# Fitting a nanobody to Pseudoalteromonas heme oxygenase

How does a binder grip a surface where charged, polar and oily side chains lie side by side? This site on Pseudoalteromonas heme oxygenase, built from helices and loops, poses that problem: burying an oily patch can also strip water from its polar neighbours, which then need new partners. All structures and binding effects here are computed, and none is measured.

Target sequence: MDMETIKENTLTAQFKAETTSIHDGLDKAIMTKRPFSSIERYALFLQVQLAFHITVAPLYHDKRFQDCIAGLAGMQRLDAVYDDLCDLSFKQQADEILKQYADKRTFSFEQGLAWLYVVEGSNLGAEYLLKAAKRIDLSETFGARHLAPAEQGRGAAWQQFSNSINKIELDDLQRKNALIAAQQAFSFVRELVDKTFA

Starting nanobody: QVQLQESGGGLVQPGGSLRLSCAASGFTISNSVMSWVRQAPGEGREWVSSIYARLGLTYYADSVKGRFTIARDNVKNTLYLLMDSLKSDDTAVYYCARIRSGGHPGISWGQGTQVTVSS

A model of the two together, with the target as the first chain:
């Protein structure tokens, strides 16, 4: 365990330290698939996003997380990803993804925190993805609405989420389980990428 | 401007039924995630149910599952909460909420309607 992770001791700092390598690997795997080279390949990327967002959707309606994360309901982007696919005439594929992944998973408290960390953290990097989408004539109102910054800005939105989860007290076992679950969330997305782009 | 107006609350005995309505203006409810949230005296807000109209998905809190039904009427642009088998624990002010997403997350709230379940 590196000394920087030990010194900070916040949950989000530990999540970042524990997941940096798998996150970098995922980003490379995604970009190797050239998701912005055509509308058809971008729609495959949107299907990955939709599968992940529907999988985590119950967490946004879960009292355990709503009680400790201010404004959680307003952070969700499931409907935006769905609408992005519909804009591009991929509604049938979107509906198939919803059927395949809806209600397939239950989460412990630690798992839910970790998976929310992963999905909410993805909004920081979405600036580059939005620029790439604009190069293929998409926008925040057509095809790429789920990549748009939060009204308050990407950094401020992330700070609000981070402050909420960093106030949560976890014992040592819960923290260990949360860190493992965060790696599992990235692995789940990697499996979606490999399957969807196969 | 977005407006949400709840109605249909009232006093009811345990085991009774009510239908809450939320008339929406300034947006189309079928294009939004719509929710019911309640607040009992001295407590924080508790999520009750949500509907993702375009996705065909509904979600319910465990405390109300099987007793409450969220529904909508797109022609009247109105959200409903059908409440059956009411219990004293259901006593609360019930709020309609619109959740905006797509990078402009925000919640619009109605004024609330009181539901009182007492013997």

Numbering is sequential along each chain, with no antibody scheme. Each mutant is made from the best design so far, and its changes carry forward only if it outperforms that design.

## Ser50Tyr + Tyr59Asp + Ile107Leu

In CDR2, Ser50 hydrogen-bonds to target His61, and Tyr59 rests against target Pro58 and His61. What happens when both change along with CDR3's Ile107, which grazes target Ala73?

Prediction: The mutant is a far poorer predicted binder, with no reliable pose. Crowding at position 50 or loss of the ring at 59 may contribute.

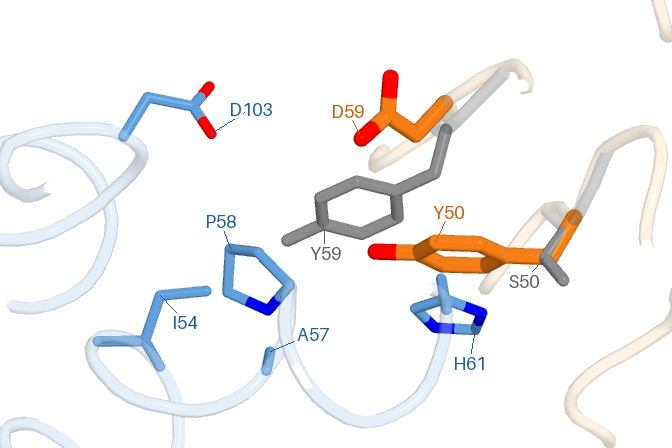
Tyr59Asp and Ser50Tyr are overlaid on the earlier pose near target Pro58 and His61, with old side chains gray, new ones orange and target residues blue. The close-ups each come from a single predicted structure, whose polar contacts are dashed; the text counts only contacts that most of the models share.

## Ser50Gln + Tyr59Thr + Pro105His

What if those two partners of target His61 become glutamine and threonine, while histidine replaces CDR3's Pro105, which skims target Gly74 and Glu151?

Prediction: This is predicted to weaken binding. Gln50 hydrogen-bonds to target His61 and Gln76, but Thr59 hardly reaches the target, and binder Tyr52 and Leu55 each lose some packing. Those losses may outweigh the added bond.

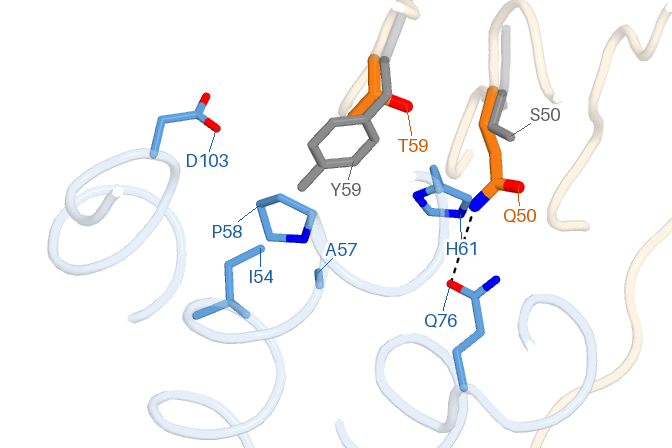
Tyr59Thr and Ser50Gln appear with target Pro58, His61 and Gln76.

## Leu55Ala + Gly103Asn + His104Ser

CDR2's Leu55 lies against target Leu78, Asp79, Tyr82 and Leu98. In CDR3, Gly103 brushes target Arg77, Ala150 and Glu151, and His104 only the last. How do alanine, asparagine and serine fare?

Prediction: The mutant underperforms badly in silico. Asn103 gains a backbone hydrogen bond with target Glu151, but Ala55 makes only faint contact, and binder Ser101 loses its bond to target Asp79. The gain seemingly fails to cover the losses.

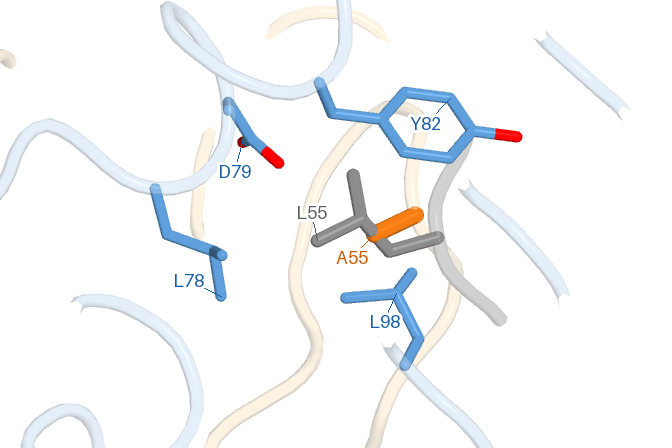
Leu55Ala is shown among target Leu78, Asp79, Tyr82 and Leu98.

## Arg54Tyr + Gly103Tyr + His104Lys

CDR2's Arg54 leans on target Tyr82 and forms a salt bridge with target Asp83. What does tyrosine do here, alongside changes to the loosely engaged Gly103 and His104?

Prediction: Binding is predicted to weaken sharply, and no dependable pose emerges. One plausible cost is that neutral tyrosine cannot form the salt bridge.

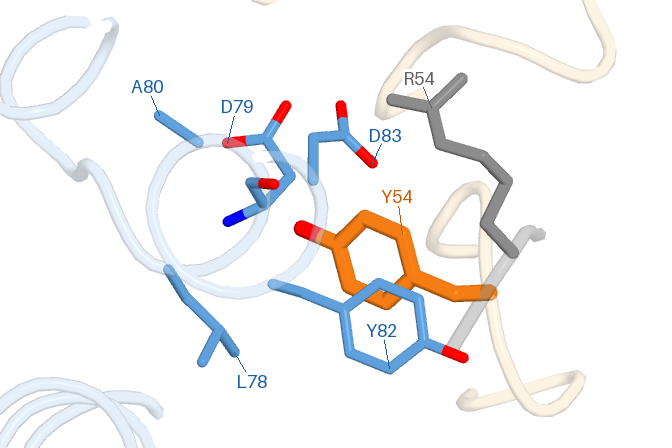
Arg54Tyr is overlaid on the earlier pose beside target Tyr82 and Asp83.

## Tyr59His + Ile99Val + Gly103Ala

Tyr59 covers target Pro58 and His61, and CDR3's Ile99 meets target Ala73. What if both shrink while Gly103 gains a methyl group?

Prediction: The result is a much poorer predicted binder. Its placement is uncertain, so reduced packing is only a possible cause.

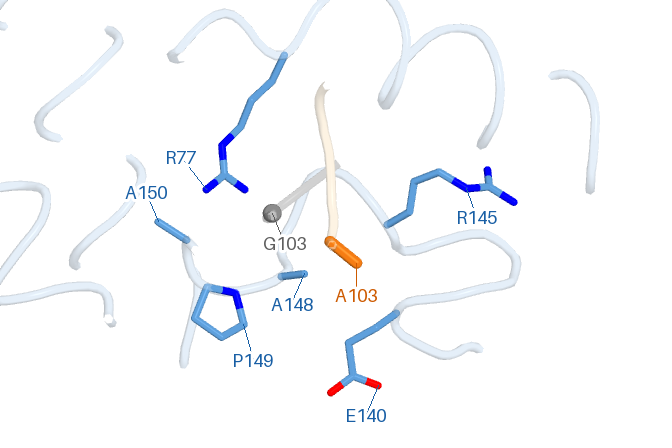
Gly103Ala appears near target Arg77 and Ala150.

## Leu55Lys + Arg100Ser + Gly103Tyr

Leu55 adjoins target Leu78 and Leu98, while CDR3's Arg100 just reaches target Gly74. What follows from lysine and serine there, with tyrosine replacing Gly103?

Prediction: In silico, this mutant greatly underperforms and lacks a trustworthy pose. A charge beside the target's leucines could be costly.

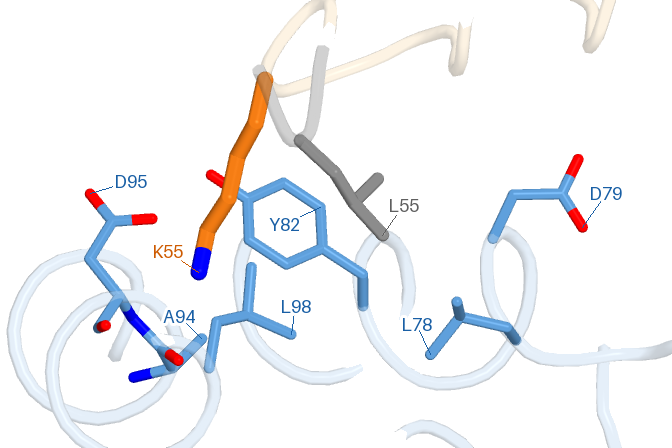
Lys55, from Leu55Lys, is overlaid on the earlier pose near target Leu78, Tyr82 and Leu98.

## Arg54Glu + Leu57Tyr + Gly103Leu

Arg54 pairs with target Asp83, and CDR2's Leu57 lightly contacts target Ile54 and Leu78. What comes of reversing that charge while enlarging Leu57 and Gly103?

Prediction: These changes are predicted to weaken binding severely. The pose is unresolved, though repulsion between Glu54 and target Asp83 is a reasonable suspect.

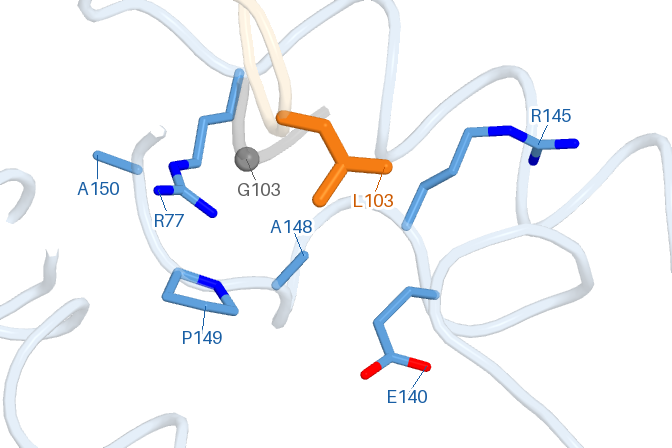
Gly103Leu is drawn with target Arg77, Arg145 and Ala150.

## Tyr52Ser + Arg54Phe + Ile99Tyr

CDR2's Tyr52 hydrogen-bonds to target His61 and Gln76 and nestles against target Leu78. What if it becomes serine, while aromatic rings replace Arg54 by target Asp83 and Ile99 by target Ala73?

Prediction: This is a far poorer predicted binder, without a settled pose. Removing both the tyrosine ring and the salt bridge probably costs too much.

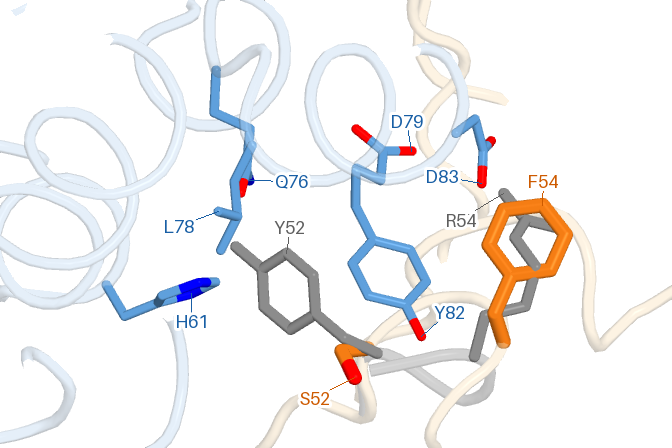
Tyr52Ser and Arg54Phe are overlaid on the earlier pose near target His61, Gln76 and Asp83.

## Tyr52Glu + Arg54Gly + Gly103Lys

How do glutamate and glycine fare in place of Tyr52 and Arg54, the partners of target Gln76 and Asp83, with lysine replacing Gly103?

Prediction: The mutant underperforms heavily in silico and cannot be placed reliably. Lost CDR2 contacts may be responsible, and Lys103 might also repel target Arg77.

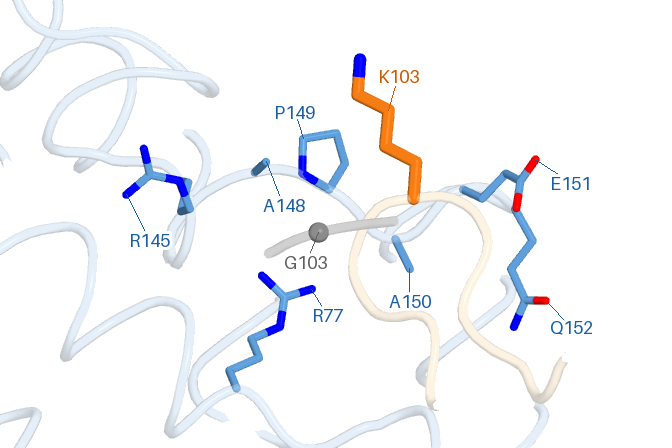
Gly103Lys is overlaid on the earlier pose by target Arg77 and Glu151.

## Leu55Ile + Arg100Asp + Gly102Glu

Leu55 sits against target Tyr82, Arg100 grazes target Gly74, and CDR3's Gly102 has no lasting contact. What do an isoleucine and two acids bring?

Prediction: They are predicted to weaken binding greatly, leaving no clear pose. Added negative charge may suit this acid-bearing site poorly.

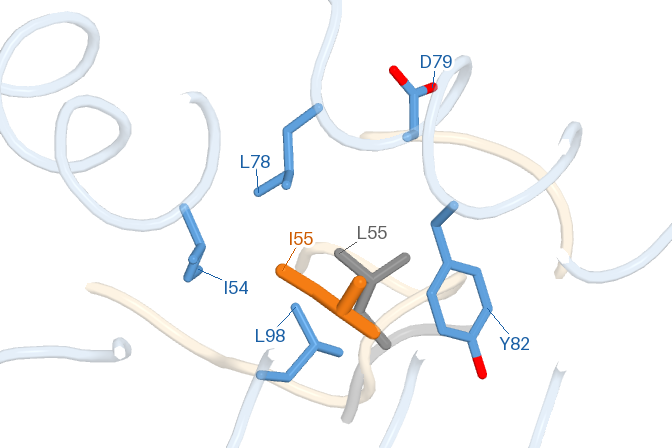
Leu55Ile is overlaid on the earlier pose among target Leu78, Tyr82 and Leu98.

## Val33Lys + Tyr52Glu + Gly103Met

CDR1's Val33 brushes target Asp79, while Tyr52 bonds to target His61 and Gln76. What if both become charged and Gly103 becomes methionine?

Prediction: A much poorer predicted binder results, its pose uncertain. Lysine could in principle pair with target Asp79, but any benefit appears insufficient to offset the other changes.

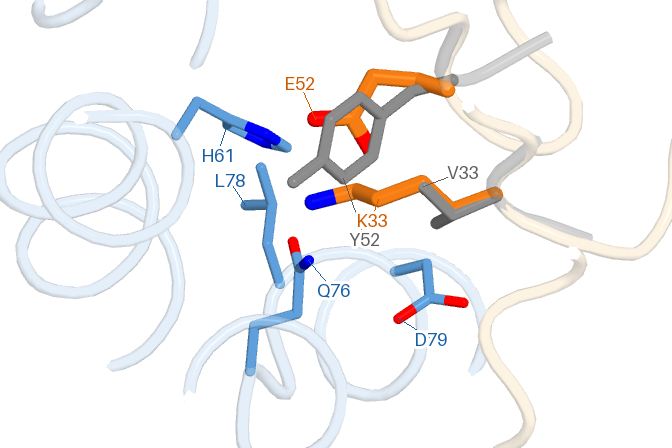
Tyr52Glu and Val33Lys are overlaid on the earlier pose near target His61, Gln76 and Asp79.

## Arg54Met + Ser101Leu + Gly102Asp

Arg54 engages target Asp83, and CDR3's Ser101 hydrogen-bonds to target Asp79. How does making both oily, with aspartate replacing Gly102, affect the design?

Prediction: It underperforms by a wide margin in silico. No credible pose is available, but two target acids would presumably lose their partners.

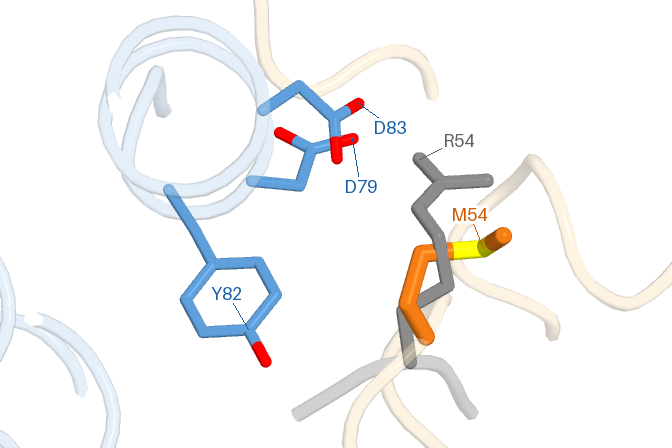
Arg54Met is overlaid on the earlier pose beside target Asp79, Tyr82 and Asp83.

## Gly102Ala + Gly103Ser + Ile107Val

Gly102 has no steady partner, Gly103 skims target Arg77, Ala150 and Glu151, and Ile107 grazes target Ala73. What do small changes at all three do?

Prediction: They are predicted to weaken binding markedly, with no reliable pose. The old contacts do not explain this, though the loop may depend on glycine's flexibility.

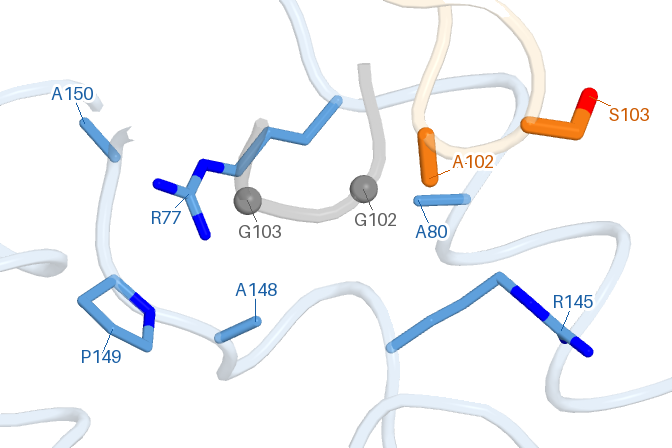
Gly102Ala and Gly103Ser appear with target Arg77, Ala80 and Ala150.

## Leu55Ser + Gly103Asn + His104Ser

Leu55 contacts target Leu78, Asp79, Tyr82 and Leu98, while Gly103 and His104 brush target Glu151. What happens with serine, asparagine and serine?

Prediction: The mutant is a far better predicted binder, and all three changes carry forward. The pose shifts, with Ser55 against target Tyr82. The backbone of binder Ala53 now hydrogen-bonds to target Asp79, Arg54 reaches target Cys86, and Tyr59 bonds to the backbone of target Ile54. Some packing on target His61 disappears, as does Ser101's bond to target Asp79.

Only position 55 separates this from the earlier Leu55Ala mutant, so serine makes the difference in this background. Its hydroxyl may favor the shifted pose, although the contacts do not show how.

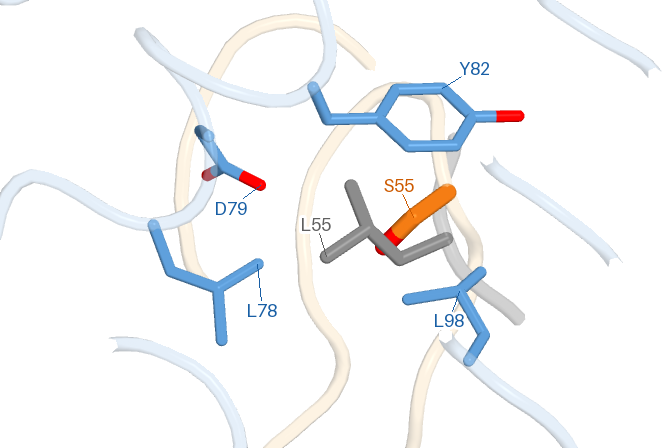
Leu55Ser is shown among target Leu78, Asp79, Tyr82 and Leu98.

## Ser55Tyr + Tyr59Thr + Arg100Asp

Ser55 meets target Tyr82, Tyr59 bonds to target Ile54 and covers target Ala57 and Pro58, and Arg100 skims target Gly74. What if they become tyrosine, threonine and aspartate?

Prediction: Binding is predicted to weaken steeply, and the pose becomes uncertain. A ring at 55 might obstruct the shifted fit, while threonine lacks Tyr59's reach.

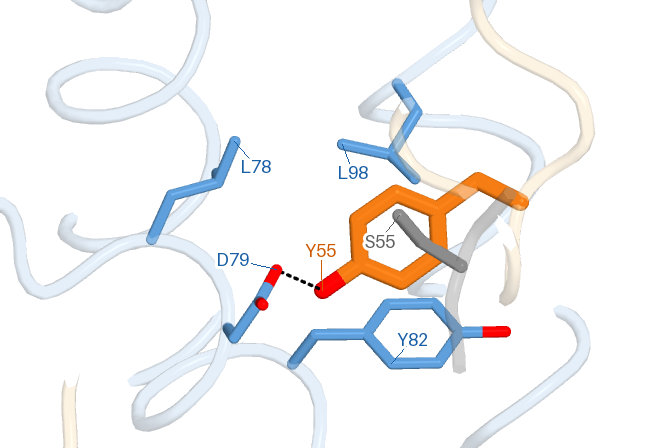
Ser55Tyr is overlaid on the earlier pose near target Leu78 and Tyr82.

## Val33Thr + Ala53Gly + Pro105Gly

Val33 lightly contacts target His61 and Asp79, CDR2's Ala53 bonds to that aspartate through its backbone, and Pro105 grazes target Gly74. What do a threonine and two glycines do?

Prediction: They are predicted to strengthen binding, and all three are kept. The pose moves again. Thr33 hydrogen-bonds to target Asp79 through both side chain and backbone, and Gly53 retains its bond. Arg100 gains a salt bridge with target Glu151, and Gly102 pairs with the backbone of target Gly74 and Gln76. Binder Ser50, Tyr59 and Ser101 each lose a hydrogen bond.

Threonine offers the acid a hydroxyl at nearly valine's size, and the glycines may let the loops settle, but no single change can take the credit.

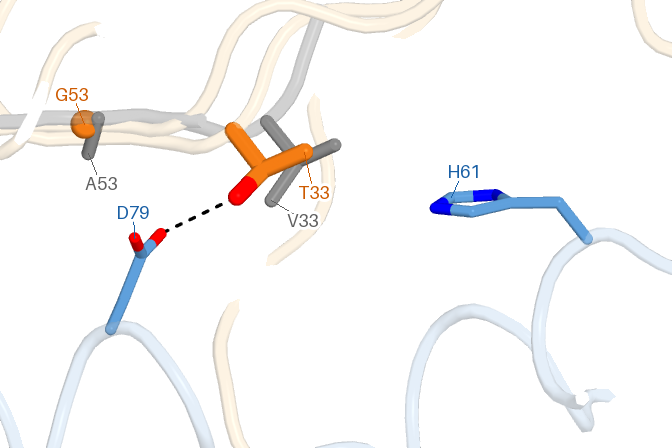
Val33Thr and Ala53Gly appear beside target His61 and Asp79.

## Tyr52Ser + Gly102Leu + Asn103Val

Tyr52 hydrogen-bonds to target His61 and Gln76, Gly102 to target Gly74 and Gln76, and Asn103 to target Gly74 and Glu151. What if the first shrinks and the others turn hydrophobic?

Prediction: The mutant greatly underperforms in silico. Leu102 packs against target Met75, Arg77 and Ala150, and Ser104 bonds to target Glu151. However, Ser52 and Val103 scarcely reach the target, and Arg100's salt bridge and Thr33's backbone bond vanish. The new contacts apparently cannot replace that network.

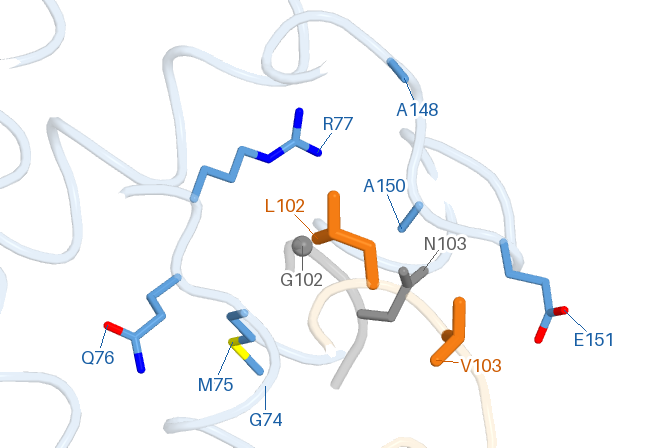
Gly102Leu and Asn103Val are drawn with target Gly74, Met75, Arg77 and Glu151.

## Val33Thr + Ala53Gly + Leu55Ser + Gly103Asn + His104Ser + Pro105Gly

The best design overall carries these six changes. It is a far better predicted binder than the starting nanobody, and its interface is modelled with confidence.

Final sequence: QVQLQESGGGLVQPGGSLRLSCAASGFTISNSTMSWVRQAPGEGREWVSSIYGRSGLTYYADSVKGRFTIARDNVKNTLYLLMDSLKSDDTAVYYCARIRSGNSGGISWGQGTQVTVSS

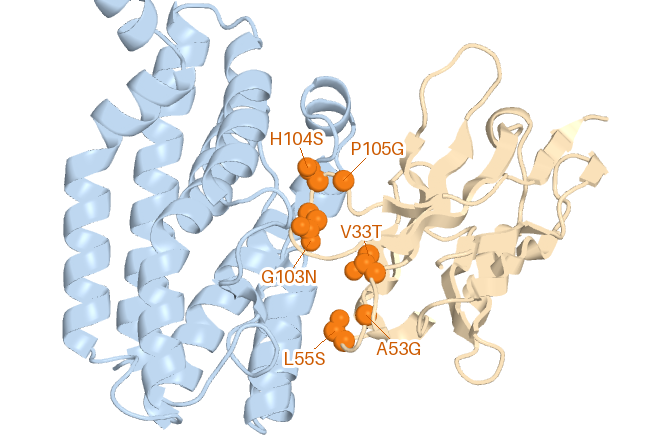
The final complex shows the target in pale blue, the binder in pale orange and the changed side chains as orange spheres.

What does this target want from a binder? In CDR1 and CDR2, the predictions favor partners for its polar groups: Thr33 and the Gly53 backbone for target Asp79, the ring and hydroxyl of Tyr52 for target His61, Gln76 and Leu78, and positive Arg54 for target Asp83. Small, polar Ser55 is favored beside target Tyr82. Framework Trp47, Leu57 and Ile99 add packing against target His61, Ile54 and Ala73, respectively.

In CDR3, they favor Arg100 opposite target Glu151, followed by small or polar residues. Ser101, Gly102 and Asn103 hydrogen-bond to the target's backbone, and Ser104 to target Gln152 and Gln160.

The predictions disfavor mutants that replace Tyr52 or Arg54, add acidic side chains, or put bulky ones at binder positions 102 and 103. Because those changes come in groups, each individual warning remains an inference.